# Fitting a helical minibinder to an RNA phosphodiesterase

The site on this RNA 2',3'-cyclic phosphodiesterase, from a Micrarchaeota archaeon, mixes arginines, lysines and histidines with aromatic rings. A binder must cover greasy surfaces while compensating the polar groups it strips of water.

Target sequence: MPGHNSLNPGRILKTMRLFIAVPIPLNLKTRLEELGNEIKQEGIKLVKPENMHITLKFLGETSEEELEAIKNRLKNVRFGNFSCRVKDIGVFPNENYIRVVWAGSEDEGQMKSLAEAVQESLGGKKERFSSHITIGRVKKKVDLKNFLEAHRGEELGSFEVSEFRLMKSELKKEGPEYSVVETYPAEGADA

Starting minibinder, 90 residues: DLLERVEALDADEELDRFYASPVFDEAVKRSSEFKTAREYAEAIKKLYGEAGLYDPSNKYHRKYFALMVADMARNEGIDAEEDVEEILAE

The predicted pose of the binder on its target:
């Protein structure tokens, strides 16, 4: 049994952290987990395979009233299937100041077009799009030179992009926990 | 530890986008101009604010900001522990 519902009247309006993402197939998640294990050390928090994805747009704190409008707008996004190559390992901000380790993704511009269609459907402030999959976050100074050199330009696999998802993020002591709110298939798939 | 708690809360993509921003590269380029964590905080706040990336009403932005300040100060060898605690309390 959870605690009490005797908490005071005037409960604060409920919000959630939302983002929109393309899911990654299991075989790529497994490969990326192996890469993450090569850099496992103090000060690096690895992304769990179940949390790996390509973010199209981060929405942040969103009220429950806004959620239904967001779902309805996202249903109007139209896109066709396309192939995505996962290739190369990079970092943010740069190799002398490493805070995010990621795998790159490449296509003929379709991921960017999808991110832009999502952005246009929701309105608001436009954001720079970066097509990548975060595999680790770095909390202190580290030296990953050998790792980056070993994997520069490496082909990690490819997959068909056939859907995007509205995701909910709950930040926990052990890292974020994600759940699927709604899935939006590419055009021509069953509804 | 306070810094560890902040770092645990910062383990999602909103923070990643702060580090990925060209605004962060500008702040790092200028880091030698600053002697204290508070000077870093004011510079970063100005740069991110002018770019429309910082919302002071967003509690996650404030926490990412404190983490970035602590991070930059440590990279420069400046003790920022007391300043970071003050920034987090604001």
């Amino acid at each position: 049994m959870p605690g009490h519902n005797s908490l005071n009247p005037g409960r604060i309006l409920k919000t959630m952290r939302l983002f929109i993402a393309v899911p990654i197939p299991l075989n790529l998640k497994t490969r990326l987990e192996e890469l993450g294990n090569e850099i496992k050390q103090e000060g690096i928090k690895l992304v769990k395979p179940e949390n790996m994805h390509i973010t199209l747009k981060f929405l942040g704190e969103t009220s429950e009233e806004e959620l239904e409008a967001i779902k309805n707008r996202l249903k109007n996004v139209r896109f066709g299937n396309f192939s995505c190559r996962v290739k190369d390992i990079g970092v943010f901000p740069n190799e002398n100041y490493i805070r995010v380790v990621w795998a790159g993704s490449e296509d003929e511009g379709q991921m960017k077009s999808l991110a832009e269609a999502v952005q246009e459907s929701l309105g608001g402030k436009k954001e720079r799009f970066s097509s990548h999959i975060t595999i680790g976050r770095v909390k202190k100074k580290v030296d990953l030179k050998n790792f980056l050199e070993a994997h520069r330009g490496e082909e990690l696999g490819s997959f068909e992009v056939s859907e995007f998802r509205l995701m909910k993020s709950e930040l926990k002591k052990e890292g974020p926990e994600y759940s699927v709110v709604e899935t939006y298939p590419a055009e021509g798939a069953d509804a | 530890d306070l810094l560890e708690r902040v770092e645990a809360l910062d383990a999602d993509e909103e923070l990643d986008r702060f580090y990925a921003s060209p605004v962060f590269d500008e702040a790092v380029k200028r880091s030698s101009e600053f002697k204290t964590a508070r000077e870093y905080a004011e510079a970063i706040k100005k740069l991110y604010g002018e770019a429309g990336l910082y919302d002071p009403s967003n509690k996650y932005h404030r926490k990412y900001f404190a983490l970035m300040v602590a991070d930059m100060a440590r990279n420069e060898g400046i003790d920022a522990e007391e300043d970071v605690e003050e920034i987090l309390a604001e």

All structures and outcomes here are computed, and none has been tested experimentally. In each trial, a script mutates the best design so far, called the incumbent.

## Helix 4 and the margins of the interface

Problem: Binder I44, in helix 4, has no lasting contact with the target. Is I44L a help, a hindrance or neither for binding?

Solution: A large predicted hindrance, so the starting design stays. Leucine also makes no steady contact, yet the binder shifts. Its Y19 meets target F92, while its D12 leaves target L171 and P176 and its E14 loses a salt bridge to target R17. The different branching may disturb how the binder's helices fit together.

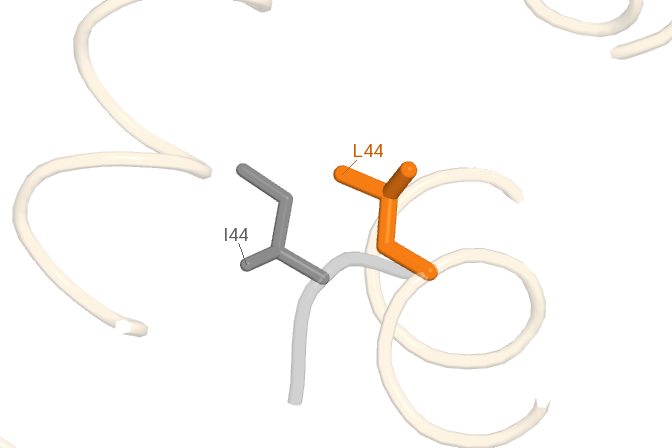
I44L, with the old side chain gray and the new one orange; target residues, blue in close-ups, are too distant to be drawn here. Each close-up shows one of several predicted models, with close polar atoms joined by dashes; the discussion ignores those that don't recur across predictions.

Problem: Binder D10, in a loop, has no stable target partner, and M72, in helix 5, only grazes target Y97. Verdict on D10V with M72L?

Solution: Beneficial in the model, and the pair is carried forward. L72 rests against target Y97, while V10 finds no partner. The binder moves, its E7 forming a salt bridge with target K139 and its A11 meeting target R17 and F58. Binder D12 gives up target R17 and L171, and binder E13 its hydrogen bond to target H53. Better nonpolar cover of the tyrosine may explain the gain, but neither mutation is tested alone.

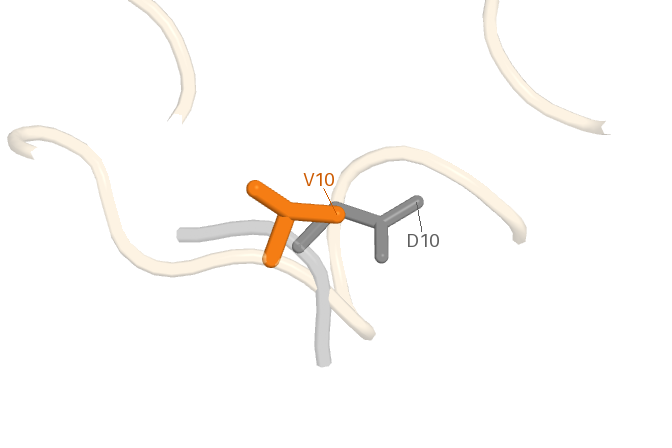
D10V, with the old binder laid onto the new pose and no target residue near enough to draw.

## Helix 2 and the loop before it

Problem: Binder D16, in helix 2, touches target V100, hydrogen-bonds to target T134 and forms a salt bridge with target R137. Does D16G leave the target bound more firmly?

Solution: No, far less firmly by prediction, and D16 stays. The variant cannot be placed reliably on the target. Glycine removes a carboxylate suited to both the hydroxyl and the arginine, and probably loosens the helix too.

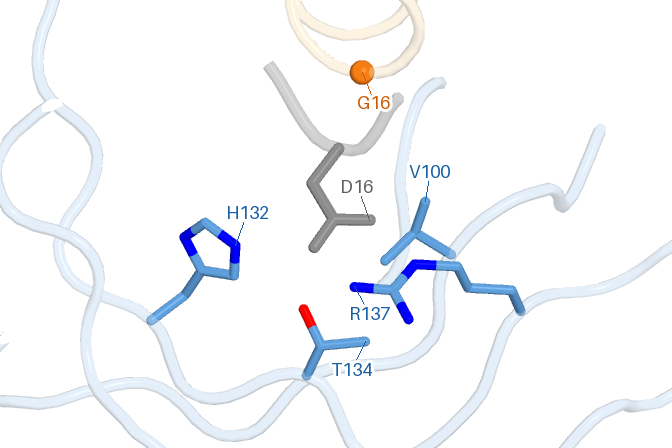
D16G laid onto the earlier design's pose, beside target V100, H132, T134 and R137.

Problem: Binder A11, in the loop, lies against target R17 and F58. Is A11E an upgrade over the incumbent?

Solution: No, it is a predicted sideways move, and alanine stays. Glutamate keeps both neighbours, adding a salt bridge to target R17 and a hydrogen bond to target S169. The cost of dehydrating and immobilising it may cancel what those bonds offer.

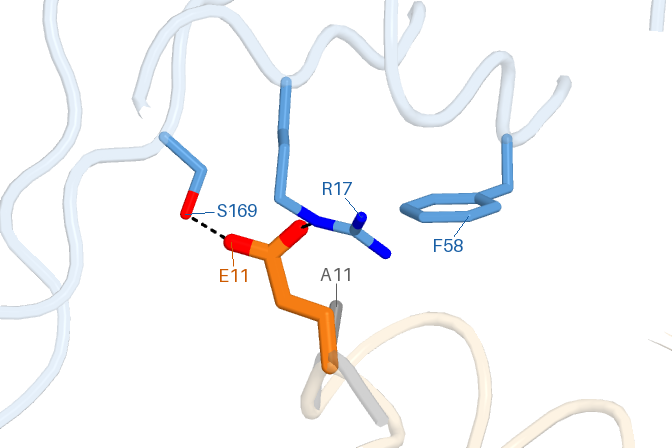
A11E with target R17, F58 and S169.

## Along helix 5

Problem: Binder D71 nestles against target Y97 and R99, hydrogen-bonding to the first and pairing with the charge of the second. Does D71P help, hinder or do neither?

Solution: It greatly hinders predicted binding and is dropped. No trustworthy bound arrangement emerges. Proline has neither a carboxylate nor a backbone amide hydrogen, so it likely breaks these polar links and distorts the helix.

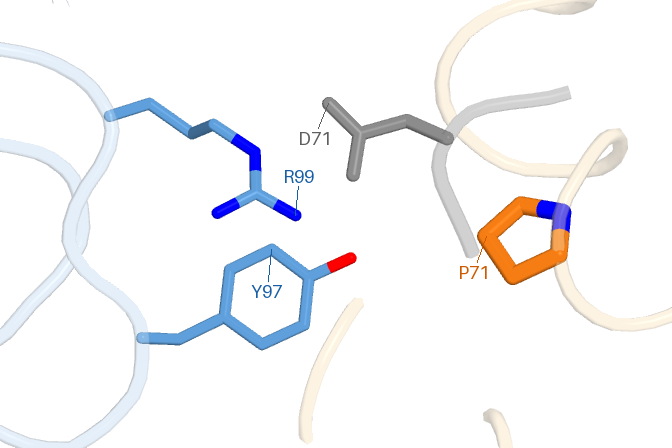
D71P laid onto the earlier design's pose, beside target Y97 and R99.

Problem: Binder R74 only brushes target K139. Verdict on R74V?

Solution: Neutral, as computed, so arginine remains. Valine makes no sustained target contact, but in this incumbent there seems to be little contact to lose.

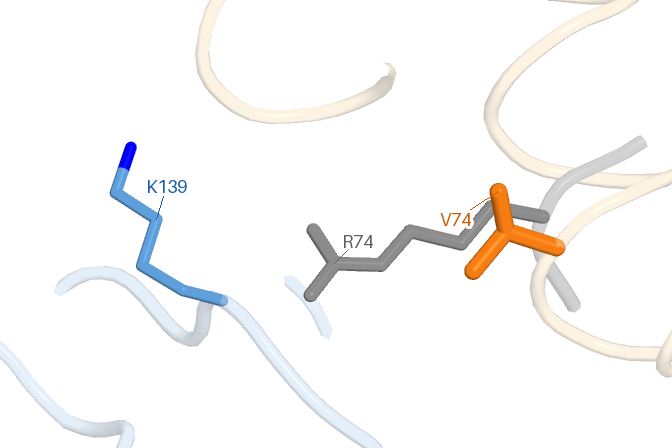
R74V near target K139.

Problem: Binder Y60 touches target R17, E61 and L171 in the starting design, but has no steady partner in the incumbent. Does Y60E give a firmer hold?

Solution: Yes, the predicted hold is firmer, and Y60E joins D10V and M72L. Glutamate has no steady partner either, so contacts do not explain the gain. Extra negative charge might suit the positively charged site from a distance.

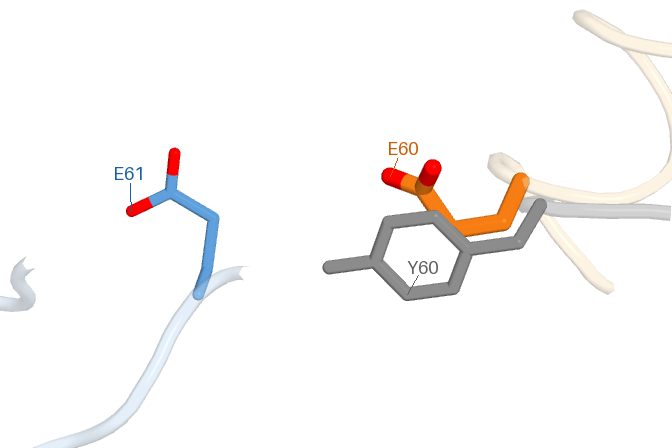
Y60E near target E61.

## Around target Y97 and R99

Problem: Binder V28, in helix 3, sits against target Y97. Is V28W an upgrade?

Solution: No, it is a large predicted downgrade, and valine stays. Tryptophan still touches target Y97, and binder Y19 gains target P93. However, binder D16 and D25 lose their close fit with target T134 and P93 respectively, and a backbone hydrogen bond between binder D71 and target Y97 disappears. The bulky indole probably pushes a snug interface out of register.

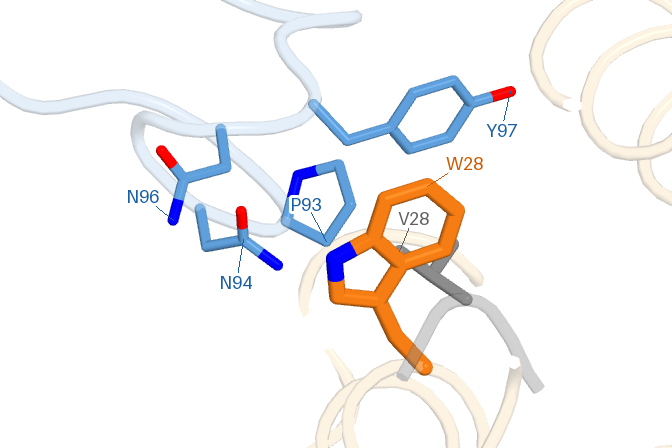
V28W among target P93, N94, N96 and Y97.

Problem: Binder N75, in helix 5, also leans on target Y97. Is N75D a help, a hindrance or neither?

Solution: A hindrance in the model, so it is not kept. Aspartate retains the ring contact and adds salt bridges to target R99 and K141. These may not repay the cost of placing another negative charge one turn from binder D71.

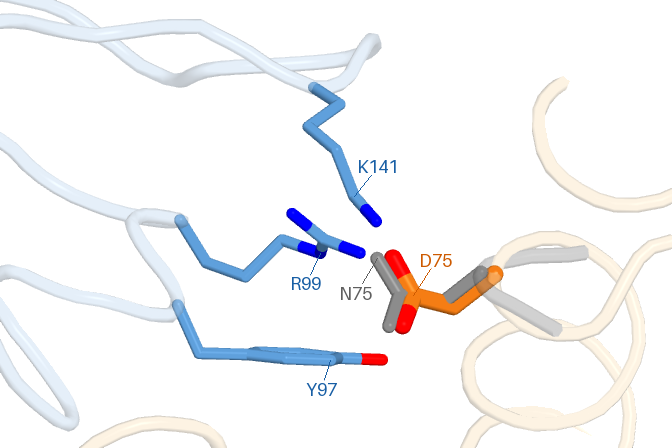
N75D with target Y97, R99 and K141.

Problem: Binder Y19, in helix 2, lies over target R99 and V100. Verdict on Y19L?

Solution: Detrimental by prediction, and tyrosine remains. Leucine touches the same residues, and binder E7 gains a salt bridge to target R99, but binder D16 no longer fits closely against target T134. A flat ring may cover the arginine better than a short, branched chain.

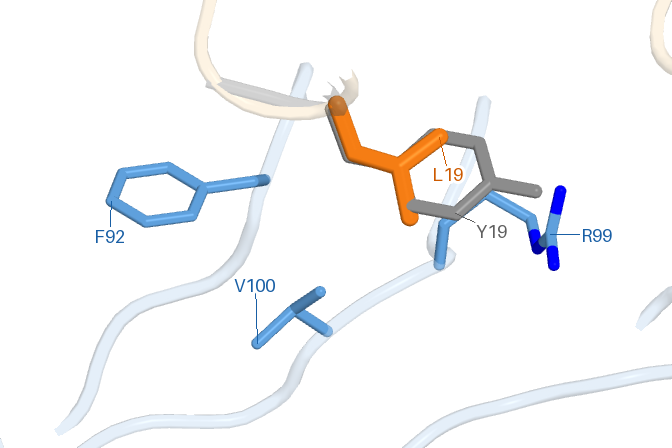
Y19L with target F92, R99 and V100.

## Helices 2 and 3 against the target's loops

Problem: Binder D25, in helix 3, touches target P93 and hydrogen-bonds to target N94. Does D25K leave the target bound more firmly?

Solution: No, about as firmly in the model, and the incumbent stands. Lysine keeps the proline contact without the hydrogen bond, and binder D16 eases off target T134. Tolerance of a charge reversal suggests that the lost bond contributes little.

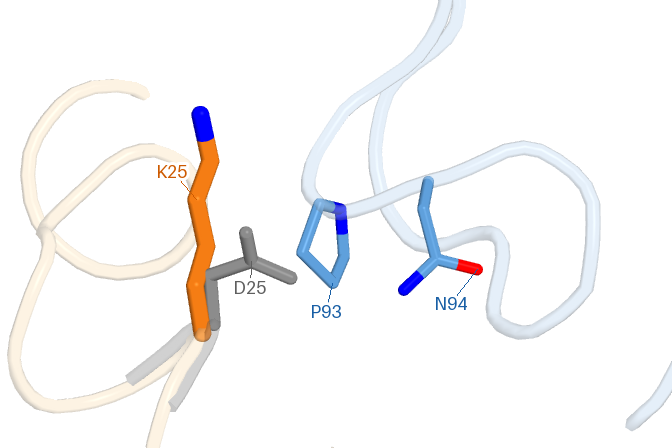
D25K with target P93 and N94.

Problem: Binder R17, in helix 2, forms a salt bridge with target E127, while binder A27, in helix 3, has no regular target contact. Is R17K with A27I an upgrade?

Solution: No, it is a computed sideways move, and neither is kept. Lysine preserves the bridge, and isoleucine finds no partner. Binder E13 gains a hydrogen bond to target S169, while binder A11 and D71 lose packing with target F58 and Y97 respectively. Either positive side chain may serve, though the mutations could be offsetting each other.

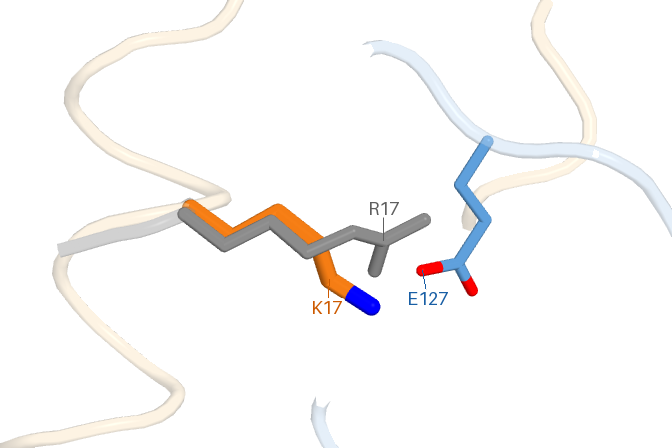
R17K with target E127.

Problem: Binder S31 and S32, in helix 3, do not consistently reach the target. Are S31R and S32G together a help, a hindrance or neither?

Solution: Neither, really, by prediction, so both serines stay. Arginine reaches target Y97, while glycine remains unengaged. The new contact may be worth little, or glycine's flexibility may offset it.

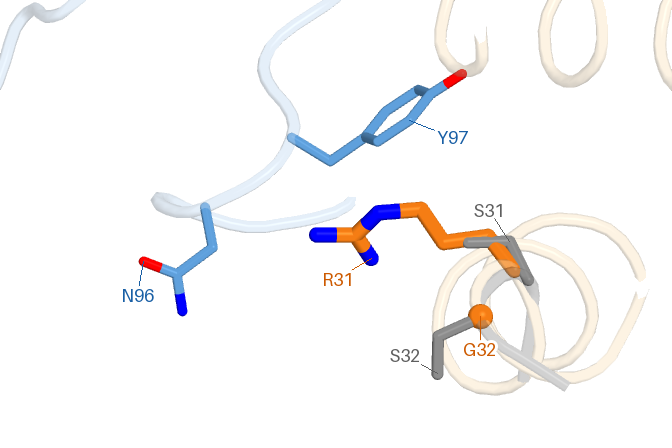
S31R and S32G near target N96 and Y97.

## Helix 5 and the loop facing target F58

Problem: In the present incumbent, binder R74 hydrogen-bonds to the backbone of target K139 and lies near the like charge of target R99. Verdict on R74M?

Solution: Detrimental, as modelled, and arginine stays. Methionine removes the repulsion but makes no lasting target contact. Losing the hydrogen bond may be the cost, which would fit the neutral R74V result in an incumbent that lacks this bond.

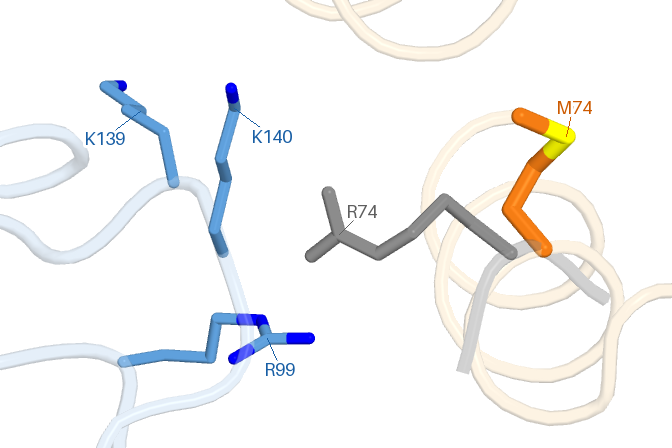
R74M near target R99, K139 and K140.

Problem: Binder A11 touches target R17 and F58, and binder L72 rests on target Y97. Does A11M with L72E give a firmer hold?

Solution: No, the predicted hold is weaker, and both are dropped. Methionine keeps alanine's neighbours and adds target F19. Glutamate loses contact with target Y97, and the backbone hydrogen bond between that tyrosine and binder D71 goes too. Trading leucine for a charge beside the ring is a plausible cause, but neither mutation is isolated.

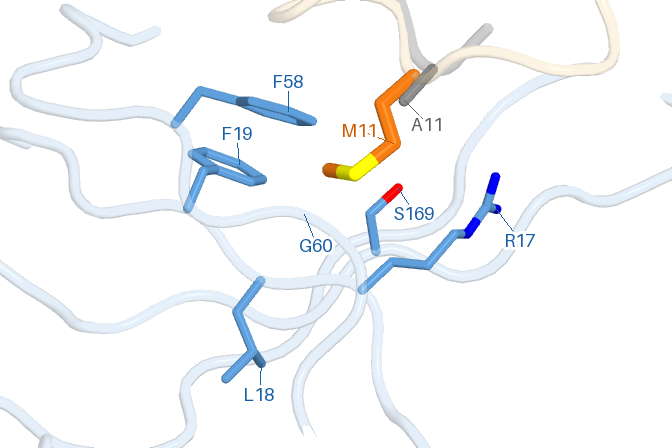
A11M with target R17, F19, F58 and S169 among its neighbours.

## The whole interface

The best design carries D10V, Y60E and M72L. It is predicted to bind better than the start, with a confidently modelled interface.

Final sequence: DLLERVEALVADEELDRFYASPVFDEAVKRSSEFKTAREYAEAIKKLYGEAGLYDPSNKEHRKYFALMVADLARNEGIDAEEDVEEILAE

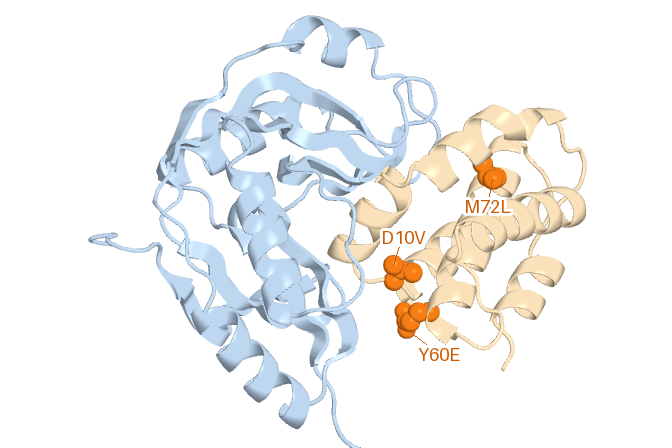
The final complex, with the target pale blue, the binder pale orange and the side chains from D10V, Y60E and M72L as orange spheres.

The predictions favor aspartates at binder positions 16 and 71, the first facing target T134 and R137, the second target Y97 and R99. Their tested replacements also threaten the helices, so charge and backbone shape may both matter. Around target Y97, the favored binder residues are compact V28, nonpolar L72 and neutral N75, with support for L72 coming only from paired mutations.

The models also prefer aromatic binder Y19 over target R99 and V100, and binder R74 where it reaches the backbone of target K139. Away from direct contact, they favor isoleucine at binder position 44 and glutamate at 60. Binder positions 17, 25 and 31 appear more forgiving.

The predictions argue against glycine or proline at the aspartate anchors, a bulky ring at binder position 28, and adding acids merely to collect salt bridges. They favor a binder that keeps its anchors in place and fits around target Y97 without crowding it.